Client: The target is a DNA alkylation repair enzyme from Eubacteriales, possibly just one domain of it. The site is mostly helical, with aromatic and charged side chains and a few loop residues.

The target sequence is: MKDSRELTDVRKELELLADEPYRVFHSRLLPGTENILGVRVPRLWKLARRLVKEEGSGYLGRAGDDTYEEIMLQGMVIGLLKEDTGQMLKRLPAFMAKAENWAHCDIVCSGLKKVKDDRESVLAFLKPYISSEREFEARFAIVLLLDYYIDEDYIDTTLELLQQAVHPGYYVKMAVAWALSVCYVQFPEKTLACMREGQFDDFTYNKALQKITESFRVDKEEKTFIRSLKR

The starting nanobody, numbered sequentially rather than by an antibody scheme, is: QVQLVESGGGLVQAGGSLRLSCAASGSDFDFLDMGWYRQAPGKQREVVATSSRTGNTNYADSVKGRFTISRDNDKNTVDLQMNNLKPEDTADYYCRALLIYGGDGAQSYWGQGTQVTVSS

Here is the predicted structure of the unmutated complex.
Amino acid sequence: MKDSRELTDVRKELELLADEPYRVFHSRLLPGTENILGVRVPRLWKLARRLVKEEGSGYLGRAGDDTYEEIMLQGMVIGLLKEDTGQMLKRLPAFMAKAENWAHCDIVCSGLKKVKDDRESVLAFLKPYISSEREFEARFAIVLLLDYYIDEDYIDTTLELLQQAVHPGYYVKMAVAWALSVCYVQFPEKTLACMREGQFDDFTYNKALQKITESFRVDKEEKTFIRSLKR
Amino acid sequence: QVQLVESGGGLVQAGGSLRLSCAASGSDFDFLDMGWYRQAPGKQREVVATSSRTGNTNYADSVKGRFTISRDNDKNTVDLQMNNLKPEDTADYYCRALLIYGGDGAQSYWGQGTQVTVSS
Repeated sequence: MKDSRELTDVRKELELLADEPYRVFHSRLLPGTENILGVRVPRLWKLARRLVKEEGSGYLGRAGDDTYEEIMLQGMVIGLLKEDTGQMLKRLPAFMAKAENWAHCDIVCSGLKKVKDDRESVLAFLKPYISSEREFEARFAIVLLLDYYIDEDYIDTTLELLQQAVHPGYYVKMAVAWALSVCYVQFPEKTLACMREGQFDDFTYNKALQKITESFRVDKEEKTFIRSLKR
Repeated sequence: QVQLVESGGGLVQAGGSLRLSCAASGSDFDFLDMGWYRQAPGKQREVVATSSRTGNTNYADSVKGRFTISRDNDKNTVDLQMNNLKPEDTADYYCRALLIYGGDGAQSYWGQGTQVTVSS
């Protein structure tokens, strides 16, 4: 039986979980992001699960925007709700508009398990965001592609959409390069053809080559070959 | 920095099973792509199985259907279940983490390894 007690004071919980050495370290990875309290990601997931259990979607109606962690929690909760994919997609734009950094994109995308339940609807949803003028909306869409759309069914579409991700922001270009490296690992011939024949700028192209050489499945001889393709 | 500790190696008869475990510390596990490698005597180190930060898996052809990689983000572990072991699986097995930042420069970390011997 749920009691009628007061709602969780999320800001107070976050301040109690804050880890100053972690804050100093993690803030360096998030240039341009203000109001980082320094709460480690596993602690945020645990708090998000608690908020879903206690409040469900009601939490989103009262969620704060004052800190990096409060914004992260909103995205985490959206992915944890026991709602269908269509309901999740209706909630995502509000979070995506608030995303301020690569971590908001990458961590929240990793929690969107319901993408697998209806990949066609999510693909249709993400396509307009590929060309968003907002850096972290575009990055979010690219990270959805690399997390959920690299297989036989979707590789051709993914490679086509990656060419459309032309936002000049550093974190969009890095996400495209990252996505290409993940594509290469499973589909090396298609990915190299796309990179050779596509319209990627030199920075993104060369960064993708670098990330391929950093990946798990590329041996020394293959690294030498990949490095030789640099423009 | 990321530290990786492997466990679960040992001697096993051909056809048997072993489960390797790798515990990670020092960074948020949510930013880590994880993998298992092996190095047989006199051979180059090779990738066996990988798990992305989101749980997407990939396997070397030589182990598909016999090995399973799994990760537990709550325990910060990645495990390798090895079934139907063969003498050619005999090797030192290494855990690798690739730290994924949104920016430039992935960093790679290795465990010290755990030995697996498969006798005929």

Consultant: All the structures and binding effects here are computed, and only experiments could confirm them.

Client: What does D28Q+N58F+I100V do in the nanobody?

Consultant: The modelled interface deteriorates. Binder D28 hydrogen-bonds to target Y22 and the V41 backbone, whereas glutamine only rests against target F25. The other two changes keep their partners, so D28Q is the likeliest cause, though it is not isolated.

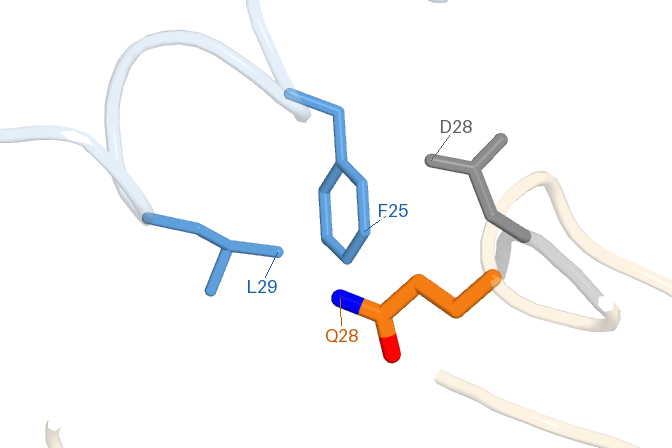
D28Q near target F25 and L29, with the old side chain gray, the new one orange and target residues blue. Here and below, any dashes link polar atoms that lie close in one sampled model; the description keeps to bonds found in a majority of the models.

Client: What about R53I?

Consultant: The interface deteriorates sharply, with no reliable pose predicted. In CDR2, R53 forms a salt bridge with target D147, hydrogen-bonds to the D106 backbone and lies against W178. Isoleucine can make neither polar link, which probably explains the loss.

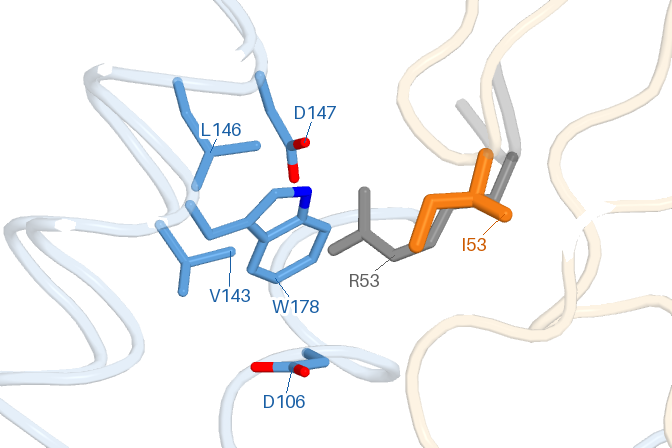
R53I overlaid on the parent pose, near target D106, D147 and W178.

Client: And T54V, next door?

Consultant: This improves the modelled interface and becomes the parent sequence. Both side chains sit against target S110 and D147, so the contacts don't explain the gain. Perhaps the spot suits a methyl group better than a hydroxyl.

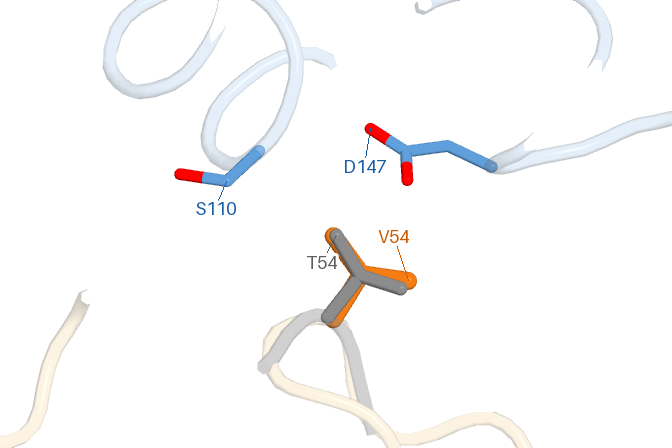
T54V beside target S110 and D147.

Client: How does D33E fare?

Consultant: The interface holds about level, so the parent sequence keeps D33. Either acid in this CDR1 position touches target F216, and the extra length brings no evident benefit.

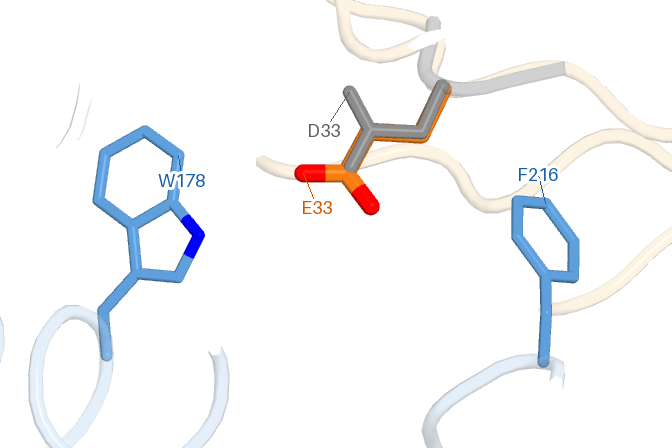
D33E with target W178 and F216.

Client: What happens with R53I+G103F+D104E?

Consultant: There is a large deterioration, and the mutant cannot be placed with confidence. R53I does that alone, so the two CDR3 changes cannot be judged.

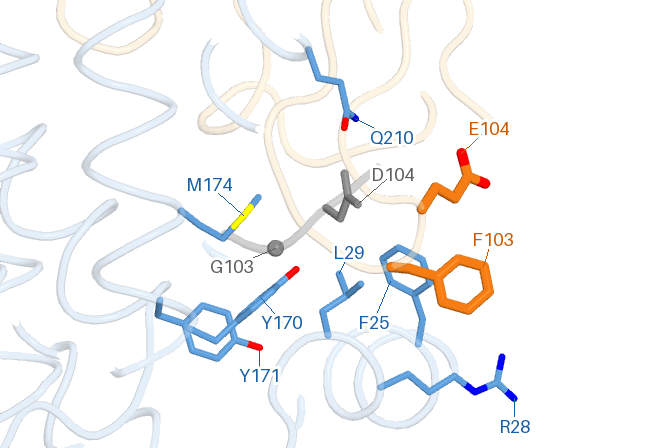
G103F+D104E overlaid on the parent pose, near target Y170, Y171, M174 and Q210.

Client: And N56D+Y101W+D104L?

Consultant: The modelled interface deteriorates greatly. Binder W101 keeps the tyrosine's contacts with target F25, L29 and W102. Leucine at 104 finds hydrophobic neighbours but gives up a salt bridge to target K207 and hydrogen bonds to Y170 and Q210. Binder position 56 also loses its bond to the target D147 backbone. These polar losses may outweigh the new packing.

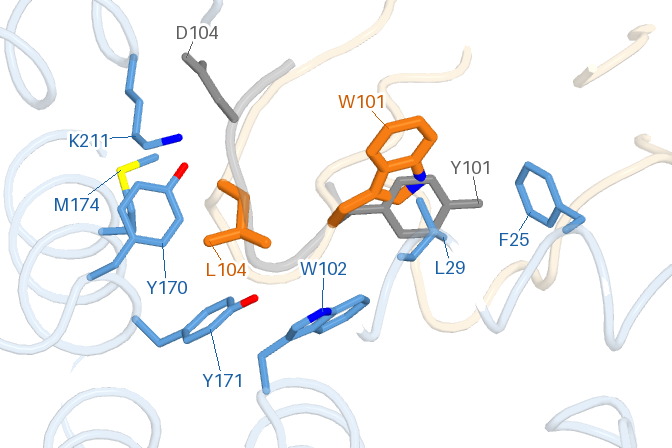
Y101W+D104L among target F25, L29, W102, Y170 and M174.

Client: What does N56A do alone?

Consultant: The interface deteriorates. Alanine cannot reproduce the hydrogen bond from this CDR2 asparagine to the target D147 backbone, suggesting that the bond matters in itself.

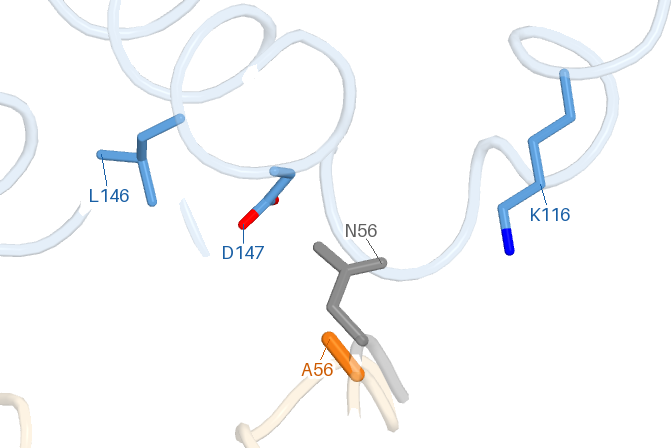
N56A near target K116, L146 and D147.

Client: How about R53Q+N58D+G103Y?

Consultant: The interface deteriorates severely, leaving no dependable pose. Glutamine is polar but lacks arginine's charge and reach toward target D147. That fits the R53I result, although the other changes may contribute.

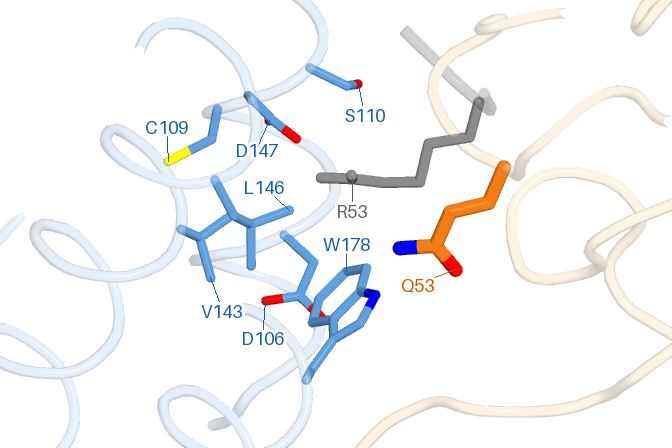
R53Q with target D106, D147 and W178.

Client: And L98G+I100A+G102N, all in CDR3?

Consultant: The modelled interface deteriorates markedly. Glycine at 98 loses target F216, and alanine offers target W178 less surface than isoleucine. Binder N102 gains contacts with target Y170, Y171 and M174, but binder Y101 loses target F25, and D104 its bond to target Q210. The loop may be settling differently.

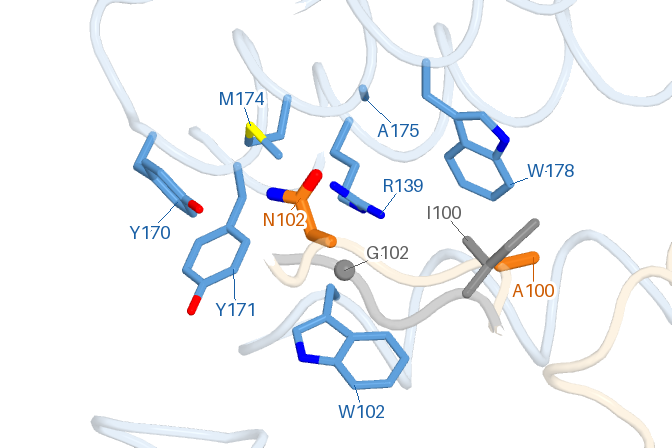
I100A+G102N near target Y170, Y171, M174 and W178.

Client: What comes of F31Y+N58Y+R96F?

Consultant: The modelled interface improves, and all three join T54V in the parent sequence. In CDR1, Y31 retains the packing against target V41, W102 and I107 while adding a hydrogen bond to H26. Binder Y58 lies against target R217, which the parent's asparagine only grazes. Binder F96 gives up a bond to the target E214 backbone but meets F216 with an aromatic ring. Each could help, and none can be credited alone.

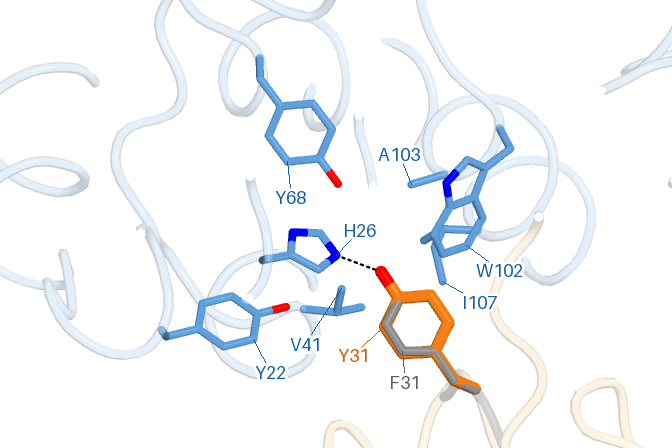
F31Y among target H26, V41, W102 and I107.

Client: From there, what about D30Y+Y31I+G105L?

Consultant: A steep deterioration follows. Isoleucine at 31 keeps none of the tyrosine's steady contacts, and binder Y30 touches target W45 without the aspartate's hydrogen bond. Binder L105 reaches target E214, apparently too little to compensate.

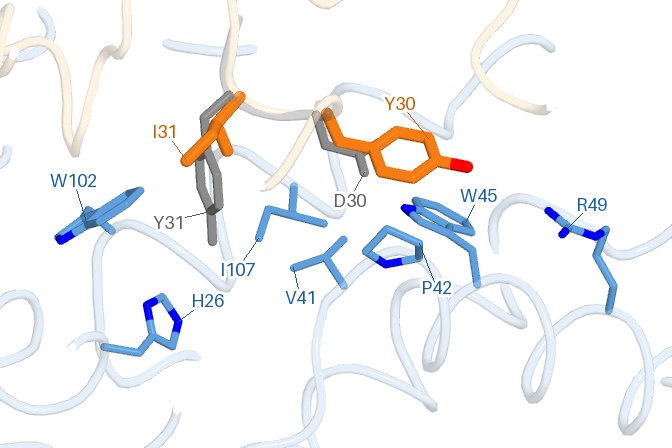
D30Y+Y31I near target H26, V41, W45 and W102.

Client: And D28E+Y101L+G102R?

Consultant: The interface deteriorates. Despite keeping the charge, binder E28 loses the parent's links to target Y22, R40 and V41, so side-chain length seems important. Leucine at 101 retains only target W102. Binder R102 adds contacts with target W102, R139 and Y171, while binder D104 loses its hydrogen bonds.

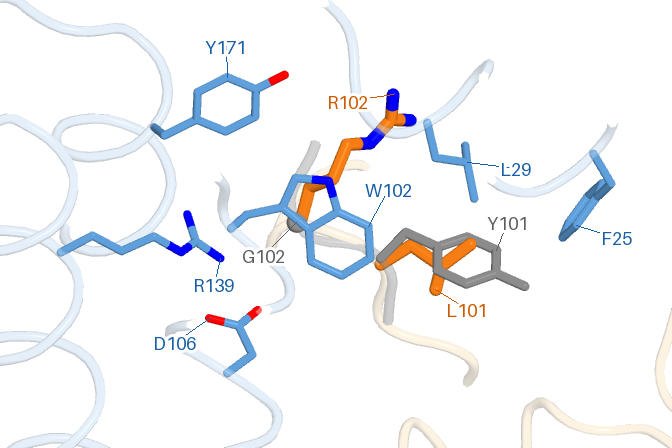
Y101L+G102R with target F25, L29, W102, R139 and Y171.

Client: How does L98H+A106Y+S108I compare?

Consultant: This mutant's interface deteriorates. Binder H98 gains target F216, I108 touches it as serine does, and Y106 merely brushes target F25. The cost may be indirect, since binder R53 loses its packing with target W178, and D104 loses contacts with target Y170 and K207.

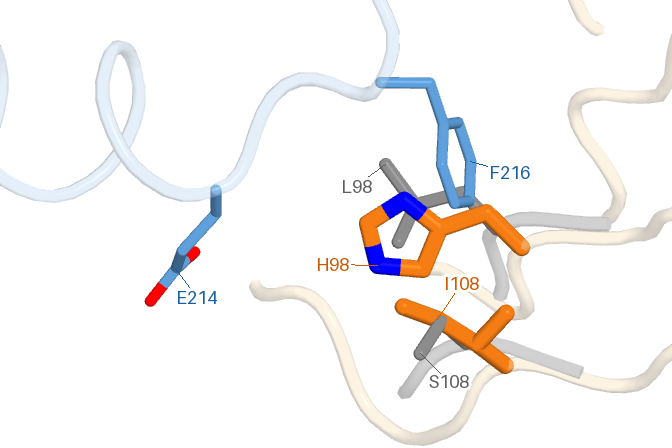
L98H+S108I beside target E214 and F216.

Client: What about D28Y+L98N+G102F?

Consultant: The modelled interface deteriorates substantially. Tyrosine at 28 trades the aspartate's hydrogen bonds and salt bridge for packing against target Y22 and F25. Binder N98 and F102 also add packing, but Y31 loses its bond to target H26. Again, extra surface seems a poor substitute for polar links.

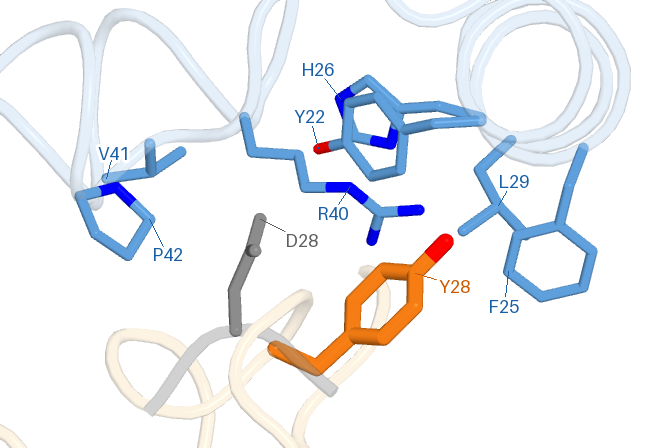
D28Y near target Y22, F25, R40 and V41.

Client: What does R53I do in the current parent sequence?

Consultant: The interface again deteriorates sharply, with no trustworthy pose. The gains elsewhere apparently cannot replace arginine's hold on target D106 and D147.

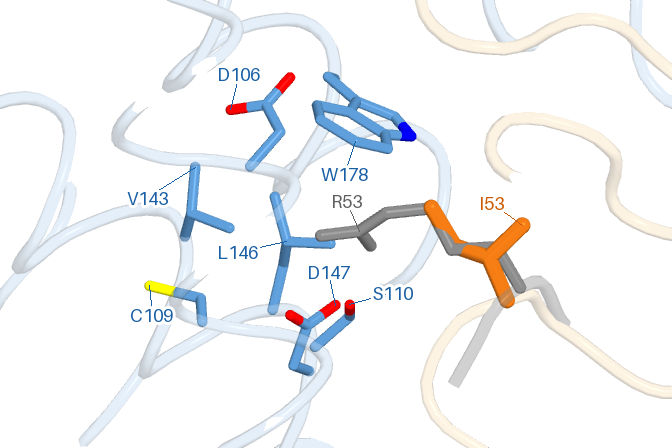
R53I overlaid on the parent pose, with target D106, S110, D147 and W178.

Client: And L98R?

Consultant: The modelled interface deteriorates. Arginine lies against target E214 and F216, whereas leucine only skims E214, yet no salt bridge appears. Binder V47 loses target F216 and binder D104 packs less against target K207, so the longer side chain may disturb the fit.

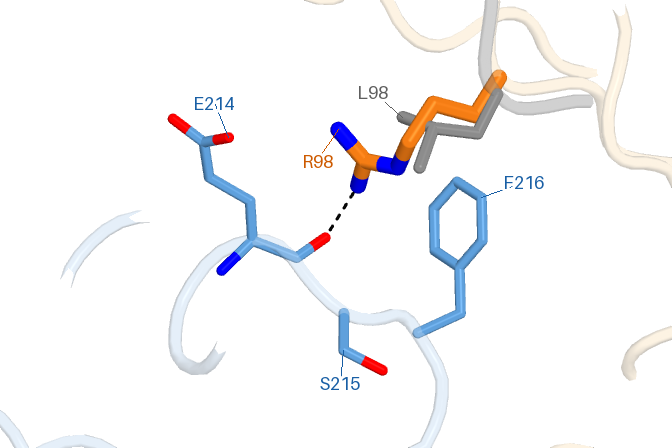
L98R beside target E214, S215 and F216.

Client: Which design is best overall?

Consultant: It carries F31Y+T54V+N58Y+R96F, and its confidently predicted interface is greatly improved over the start.

Its sequence is: QVQLVESGGGLVQAGGSLRLSCAASGSDFDYLDMGWYRQAPGKQREVVATSSRVGNTYYADSVKGRFTISRDNDKNTVDLQMNNLKPEDTADYYCFALLIYGGDGAQSYWGQGTQVTVSS

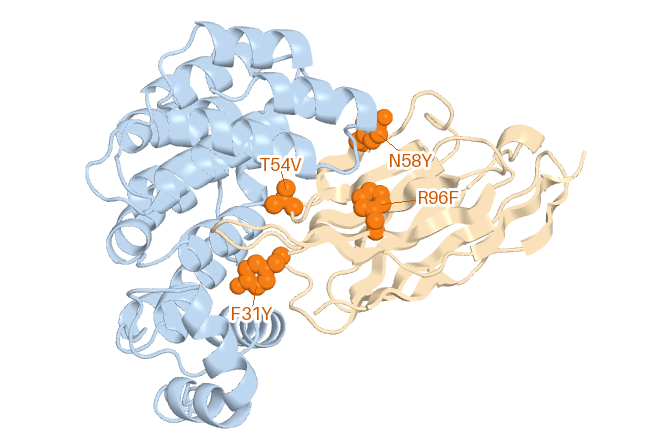
The whole complex, with the target pale blue, the binder pale orange and the side chains of F31Y+T54V+N58Y+R96F as orange spheres.

Client: So what does this target want from a binder?

Consultant: The predictions most clearly favor arginine at 53, facing target D106 and D147, supported by valine at 54 and asparagine at 56. Evidence from combined changes points to short acids at 28 and 104, paired with target R40 and K207, and aromatic rings at 31 and 101 around target W102. Rings at 58 and 96 appear to suit the target's F216 and R217 loop.

They argue against removing R53, trading polar anchors for hydrophobic bulk, or replacing L98 with arginine. No mutant replacing a CDR3 glycine improves the modelled interface either, although those changes never come alone.